# Tracing substitutions in a minibinder against a cupin protein

The target was a mannose-6-phosphate isomerase-like protein (cupin superfamily) from the Terrabacteria group.

Target sequence: MRRAAFDPTAFRWDGVTARAYKDDPGTARGMAWQGLSRHTLVRSEEAGVSFEVRYFEIAPGGYSSLEKHEHVHVVFAARGAGQALIGDQVVDLNHLDLVETPPWAPHRWINPSDEPFGFICTVEGARDKPQPISDEEWSALLADPRTAPFAH

Starting minibinder sequence: MRPLTPEEIERYLELALRLFEEFRRAQRRYLARRRAAGLPEYDPEVSAAIRATYKFFRAFLRFLDEGEEMSPEAANAFVAGLREYIAFYER

Predicted complex (target, then binder):
Amino acid sequence: MRRAAFDPTAFRWDGVTARAYKDDPGTARGMAWQGLSRHTLVRSEEAGVSFEVRYFEIAPGGYSSLEKHEHVHVVFAARGAGQALIGDQVVDLNHLDLVETPPWAPHRWINPSDEPFGFICTVEGARDKPQPISDEEWSALLADPRTAPFAH
Amino acid sequence: MRPLTPEEIERYLELALRLFEEFRRAQRRYLARRRAAGLPEYDPEVSAAIRATYKFFRAFLRFLDEGEEMSPEAANAFVAGLREYIAFYER
């Protein structure tokens, strides 16, 4: 049995260390990111399950890479509030809101606020690598004022 | 306070679309300068710029969605606010 106690003041789990969201900043168009930390809550190999559970936290004004892939994210907003681009839509994410990223949907998570934004994300343990979005997807995002802020 | 007339809506929409294009150009130039500088993973200045971006677009979208319900005074104040966010990127 494994238990990691949650400290609501720090918004951290005992024994779970923060890591950078990715090893390097992305160089392909849209793959840059800023102000994220990754906290692996459940590793598939260690728990003997087919999935992985992560907590991501985004500092004020931070953003994830704009990417797509076959595997799905199942996401619950946990700390603060933020926004996500998913496909051709932008959604607000408040505490315990649930969102799923369909296969191959372009997506980017952002924190437009002055406070930390964090979410719990479940994915397949064995999963494909993220890819930059296509030229057509990029052009469509820029042409729509509702999504253009997310194409950078 | 009266809502905008159809003619006023058309004029404010044209202006807002020009400001949107101006904003995108200013933002693109600003971000290019920062990429060339090799900025760190987290930077308070980049954070402020991104928040200004989202404030601009939220304001812009409110006008697109609700402009027909605005008074001329509200529309003018809204346009003035958009110009402030553009000026951030021209710094």
């Amino acid at each position: 049995m494994r238990r990691a106690a949650f400290d609501p003041t720090a918004f951290r789990w005992d024994g779970v260390t923060a890591r950078a969201y990715k090893d390097d900043p992305g160089t392909a168009r849209g793959m840059a990111w800023q102000g994220l930390s990754r906290h692996t809550l459940v590793r598939s190999e260690e728990a003997g399950v087919s999935f992985e559970v992560r907590y991501f936290e985004i500092a004020p004004g931070g953003y994830s890479s704009l990417e797509k892939h076959e595997h799905v994210h199942v996401v619950f907003a946990a700390r603060g509030a933020g926004q996500a681009l998913i496909g051709d839509q932008v959604v607000d994410l408040n505490h315990l809101d649930l969102v799923e990223t369909p296969p191959w949907a372009p997506h980017r998570w952002i924190n437009p606020s002055d406070e930390p934004f964090g979410f719990i994300c479940t994915v397949e343990g064995a999963r494909d690598k993220p890819q930059p979005i296509s030229d057509e997807e990029w052009s469509a995002l820029l042409a729509d004022p509702r999504t253009a802020p997310f194409a950078h | 306070m009266r809502p905008l007339t159809p003619e006023e809506i058309e004029r404010y929409l044209e202006l807002a679309l020009r400001l949107f294009e101006e904003f995108r150009r200013a933002q693109r130039r600003y971000l290019a300068r920062r990429r060339a500088a090799g900025l760190p993973e987290y930077d308070p200045e980049v954070s402020a710029a991104i928040r200004a971006t989202y404030k601009f677009f939220r304001a812009f979208l409110r006008f697109l969605d609700e402009g027909e319900e605005m008074s001329p005074e509200a529309a003018n104040a809204f346009v003035a606010g958009l110009r402030e966010y553009i000026a951030f990127y021209e710094r």

All structures and binding effects described here were predicted by computation, and none was measured in an experiment.

## Design 1: Y42H/S47L

Binder loop residue Y42 lay against the target's G35 and A59, while S47, in the binder's second helix, hydrogen-bonded to the backbone of target P60. Predictions suggested that the Y42H/S47L variant may well bind less tightly than the starting design, which remained the running best. No reliable binding pose emerged. Leucine cannot form serine's side-chain hydrogen bond, but either substitution could have been responsible.

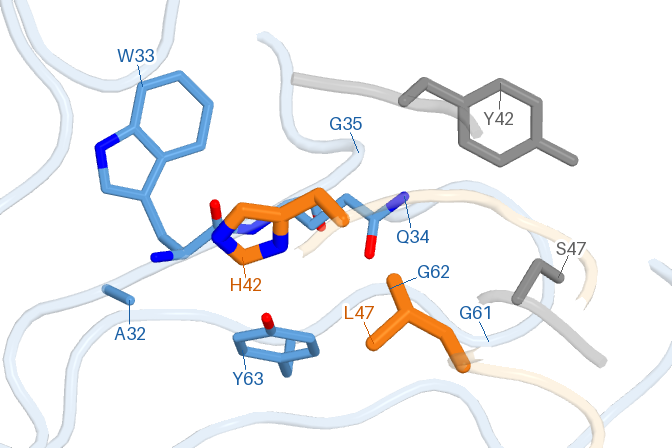
Y42H/S47L overlaid on the earlier pose near target Q34, G35 and G61, with old side chains gray, new ones orange and target residues blue. Only one of the repeated predictions is pictured each time, with dashes for its possible hydrogen bonds; the discussion ignores those that don't recur across predictions.

## Design 2: E41T/Y42F

Next to Y42 in the binder's loop, E41 touched target W33 and made a backbone hydrogen bond to target Q34. E41T/Y42F was expected to raise affinity and became the running best. T41 kept the backbone bond and gained further hydrogen bonding to Q34, while F42 spread across the target's Q34, G35, A59, G61 and G62. Glycines leave backbone exposed, which may suit a plain aromatic ring, although neither substitution was isolated.

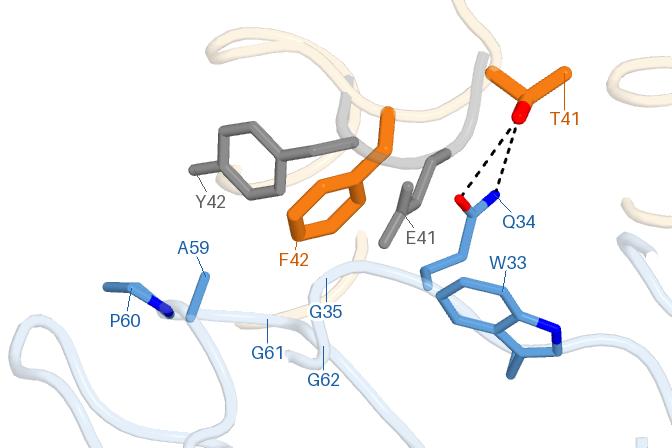
E41T/Y42F beside target W33, Q34, G35 and A59 to G62.

## Design 3: I50N/D65N

In the binder's second helix, I50 rested on target G61 and D65 formed a salt bridge with target R146. The predicted effect of I50N/D65N on binding was strongly negative, and the pair was discarded. The binder could not be placed with confidence. Removing the charge opposite R146 was one plausible cause.

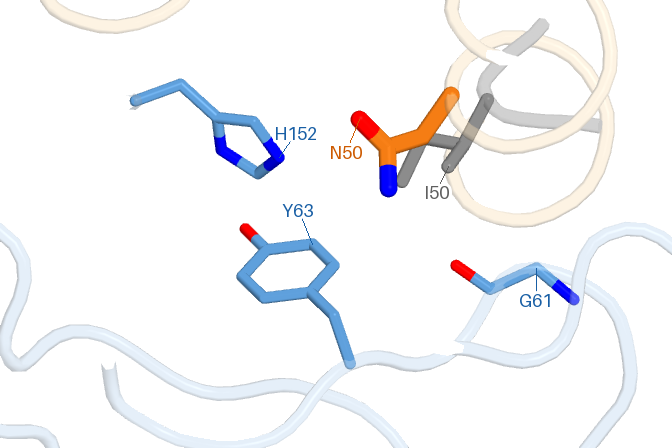
I50N overlaid on the earlier pose near target G61, Y63 and H152.

## Design 4: F42L/D65S

Binder F42 covered the target's glycine-rich loops, and D65 still paired with target R146. As a result of F42L/D65S, much predicted affinity was lost, and neither substitution was kept. Again the pose was uncertain. This design and the previous one both removed D65's charge, hinting that the salt bridge mattered, though losing the ring could also have hurt.

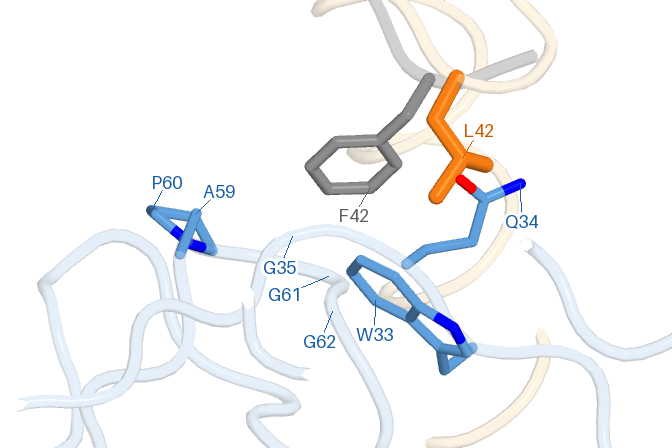
F42L overlaid on the earlier pose near target Q34, G35 and G61.

## Design 5: L13M/T53H/F57A

In the binder's first helix, L13 touched target P145. In its second, T53 had no lasting contact and F57 lay against target P149 and F150. With L13M/T53H/F57A, the modelled binder gripped the target better and became the running best. M13 and A57 retained their predecessors' partners, and H53 hydrogen-bonded to the backbone of P149, although binder T41 lost its added bond to target Q34. The small alanine may have made room for histidine one helical turn away.

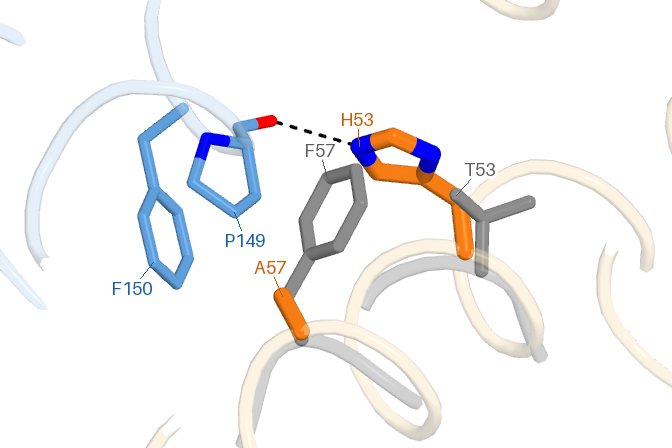
T53H and F57A beside target P149 and F150.

## Design 6: F42W

Binder F42 now touched the target's Q34, G35, G61 and G62. Taken alone, F42W was predicted to give about the same binding as the running best, so phenylalanine stayed. Tryptophan kept these contacts except G35, while binder T41 lost its backbone bond to Q34. The site seemed to tolerate a larger ring without rewarding it.

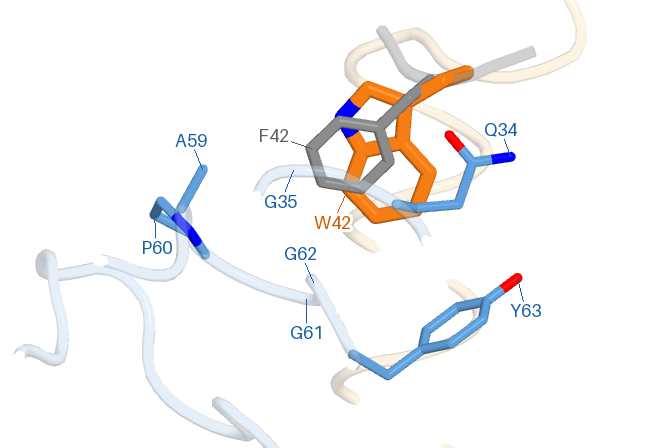
F42W near target Q34, G35, G61 and G62.

## Design 7: H53F

Binder H53 hydrogen-bonded to the backbone of target P149. H53F was expected to leave affinity roughly intact and was not adopted. Phenylalanine leaned on P149 instead, and binder T41 regained its added bond to target Q34. Nonpolar contact with proline may have offset the missing histidine bond.

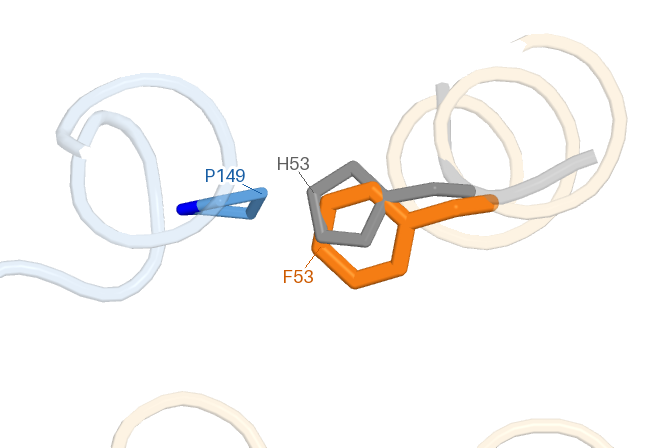
H53F beside target P149.

## Design 8: R51W

From the binder's second helix, R51 lay along the target's P60, G61, P112 and S113 and formed a salt bridge with its D114. The computed effect of R51W on binding was strongly negative, so arginine stayed. No dependable pose was found. A rigid, neutral ring probably could not replace a flexible chain that reached between loops to deliver a positive charge.

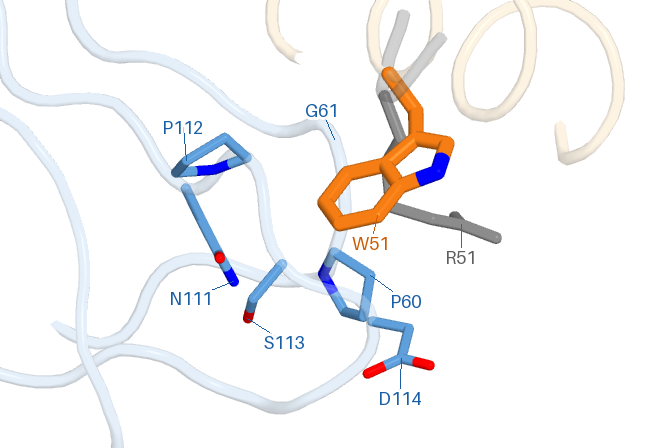
R51W near target P60, G61, P112 and D114.

## Design 9: T41Y

Binder T41 held target Q34 through a backbone hydrogen bond. As a result of T41Y, predicted affinity fell sharply, and threonine was retained. Tyrosine touched target A32 and Q34 but lacked that bond, and binder R51 lost contact with target S113. The bulky ring may have shifted the binder's loop, costing more than its new contacts returned.

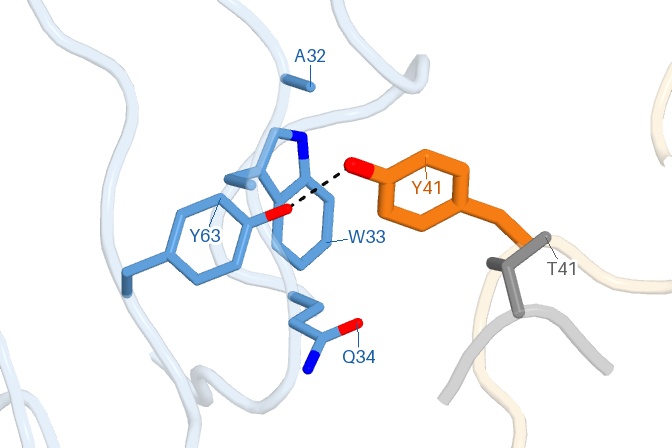
T41Y beside target A32, W33 and Q34.

## Design 10: Y54F/R58E/L61V

Along the binder's second helix, Y54 touched target I110, P112 and F150 and hydrogen-bonded to target H152. R58 formed a salt bridge with target D92, and L61 touched target R146. With Y54F/R58E/L61V, the modelled binder gripped far worse and was set aside. Its placement was unreliable. Glutamate would be expected to repel D92, and phenylalanine lacks tyrosine's hydroxyl, but the individual costs could not be separated.

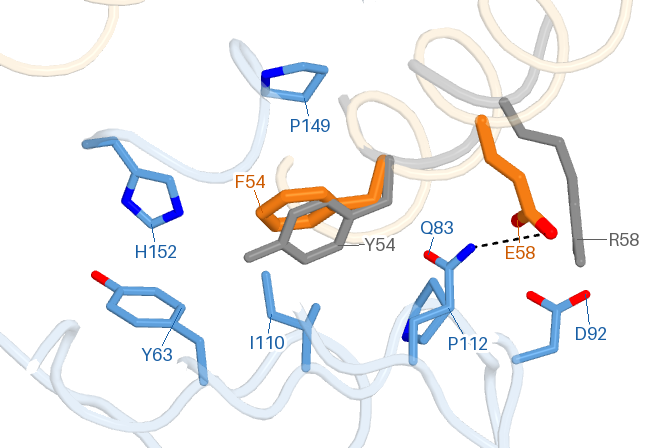
Y54F and R58E near target D92, I110, P112 and H152.

## Design 11: I50N/L61I

Binder I50 touched target G61, and binder L61 touched target R146. Predictions suggested that the I50N/L61I variant may well bind far more tightly, and it became the running best. N50 stayed against G61 and hydrogen-bonded to its backbone and to target Q34, while I61 still met R146. The amide plausibly satisfied polar groups that isoleucine could not, though L61I may have contributed. I50N had also appeared in design 3, so that loss probably reflected D65N or the different surrounding sequence.

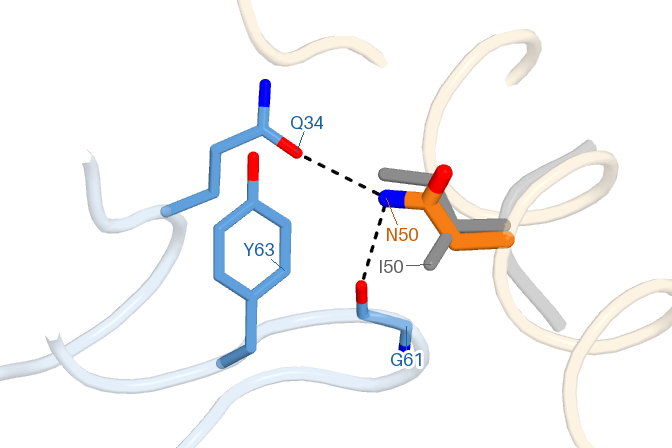
I50N beside target Q34, G61 and Y63.

## Design 12: L17M/H53M/Y54H

L17, in the binder's first helix, touched target P145. Binder H53 bonded to target P149, and Y54 sat among target I110, P112, F150 and H152. L17M/H53M/Y54H was expected to lower affinity and was dropped. M17 additionally reached target A148, but M53 lacked the bond to P149, and H54 lost P112 while still bonding to H152. Binder Q27 also lost its bond to H152. These losses apparently outweighed the contacts gained.

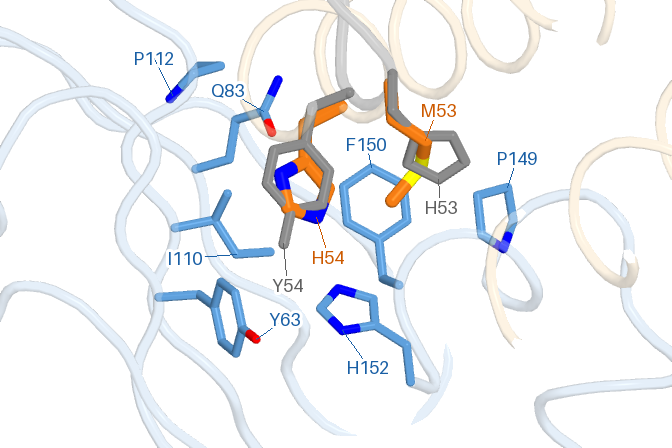
H53M and Y54H near target I110, P112, P149 and H152.

## Design 13: F20W/Y54R

F20, in the binder's first helix, rested on target P149, while Y54 occupied the patch around target I110 and F150. The predicted effect of F20W/Y54R was strongly negative, leaving the running best unchanged. No trustworthy pose resulted. A charge may have suited that largely nonpolar patch poorly, or tryptophan may have crowded P149.

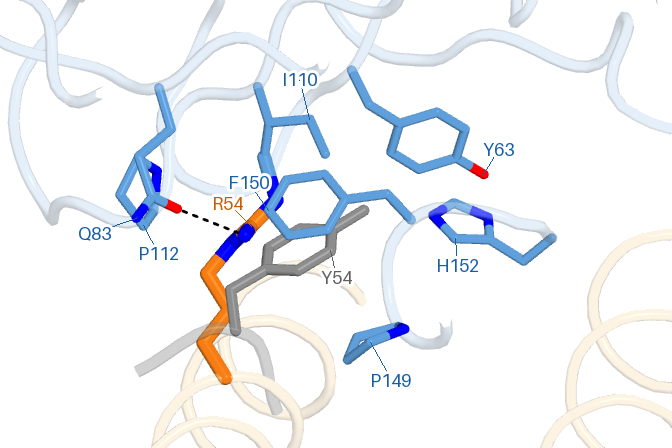
Y54R near target I110, P112, F150 and H152.

## Design 14: L31A

L31, in the binder's first helix, only grazed the target's Q34 and Y63. As a result of L31A, predicted affinity was gained, and this design became the running best. Alanine made no persistent target contact, so the contacts did not explain the gain. Its strong preference for helices or relief of minor crowding might have helped.

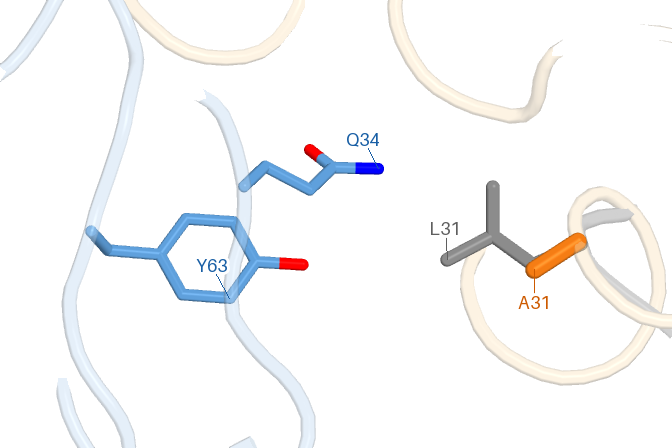
L31A near target Q34 and Y63.

## Design 15: F20V/Y54I

Binder F20 now touched target A148 and P149, and Y54 contacted target I110, P112, F150 and H152. With F20V/Y54I, the modelled grip was far worse, so both aromatic residues stayed. V20 kept only P149 and I54 only F150, while binder F23 and Q27 also let go of H152. Despite new contacts elsewhere, the shorter side chains probably left this surface poorly filled.

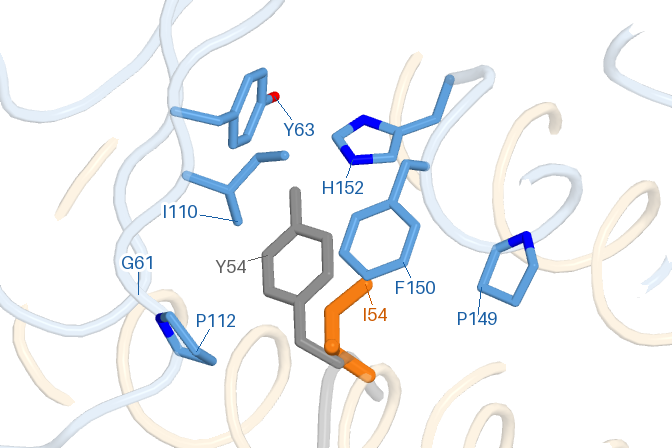
Y54I near target I110, P112, F150 and H152.

## Design 16: M13R/Q27H/M70A

In the binder's first helix, M13 touched target P145 and Q27 hydrogen-bonded to target H152. Binder loop residue M70 had no regular target partner. By prediction, the M13R/Q27H/M70A variant may well bind far less tightly, and it was not kept. R13 left P145, H27 switched to target Y63, and A70 remained unengaged. Losing the original partners may have hurt, as might an effect of M70A on the binder's fold.

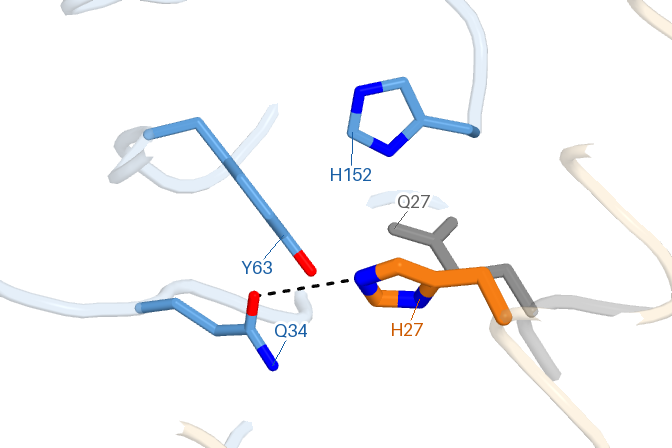
Q27H near target Q34, Y63 and H152.

## Design 17: R58G

Binder R58 lay against target Q83 and paired with target D92. R58G was expected to lower affinity greatly and was rejected. Glycine kept neither contact, and binder F23 and Q27 lost hold of target H152. This lone substitution supported a role for the salt bridge, though glycine may also have loosened the helix.

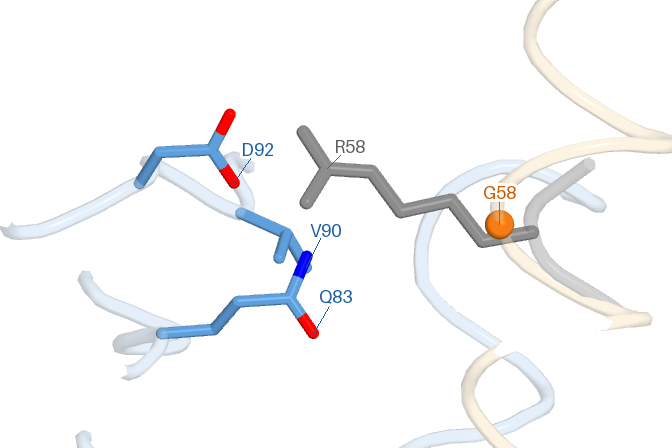
R58G near target Q83, V90 and D92.

## Design 18: K55R

K55, in the binder's second helix, just brushed target P112 and S113. The computed effect of K55R on binding was negative, so lysine stayed. Arginine gained a hydrogen bond to the backbone of P112 and a salt bridge with target D114, which left the loss unexplained. Competition with binder R51 for D114 was one possibility.

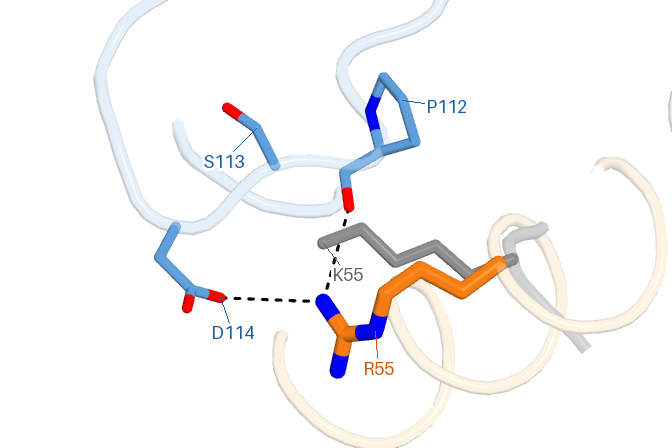
K55R beside target P112, S113 and D114.

## The overall best design

Design 14 was the overall best, carrying L13M/L31A/E41T/Y42F/I50N/T53H/F57A/L61I. It was predicted to bind far better than the starting design, with a confidently modelled interface.

Final sequence: MRPLTPEEIERYMELALRLFEEFRRAQRRYAARRRAAGLPTFDPEVSAANRAHYKFARAFIRFLDEGEEMSPEAANAFVAGLREYIAFYER

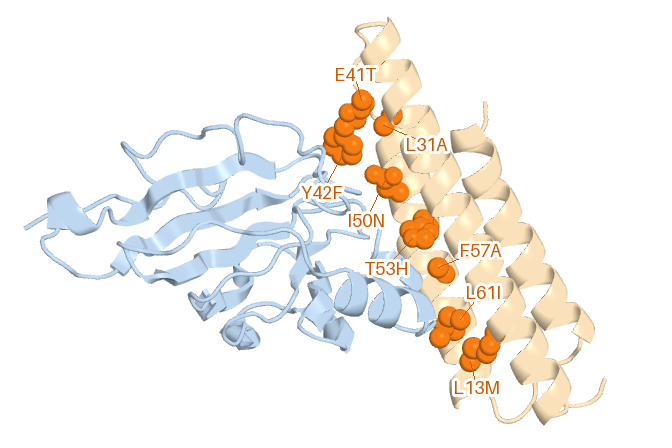
The whole final complex, with the target pale blue, the binder pale orange and side chains that differ from the start as orange spheres.

## What this target wants from a binder

The predictions favored a second helix with charges matched to the target: binder R51 opposite D114, R58 opposite D92 and D65 opposite R146. Single substitutions supported both arginines, whereas D65 was changed only in pairs. They also favored tyrosine at binder position 54, combining ring contact with target I110, P112 and F150 and a hydrogen bond to target H152. Every design replacing it fared worse, though each carried other substitutions.

Around the target's Q34 and G61, the preferred binder had threonine at 41, an aromatic ring such as phenylalanine at 42, a hydrogen-bonding asparagine at 50 and a small alanine at 31. Along target P145 to P149, it offered nonpolar M13, L17, F20, A57 and I61, with histidine or phenylalanine serving similarly at 53. Binder F23, R24 and Q27 gathered around target H152.

The predictions argued against removing or reversing the paired charges, putting bulky rings at binder positions 41 or 51, and adding arginine at 55. They tended to favor new contacts that left the main existing ones in place.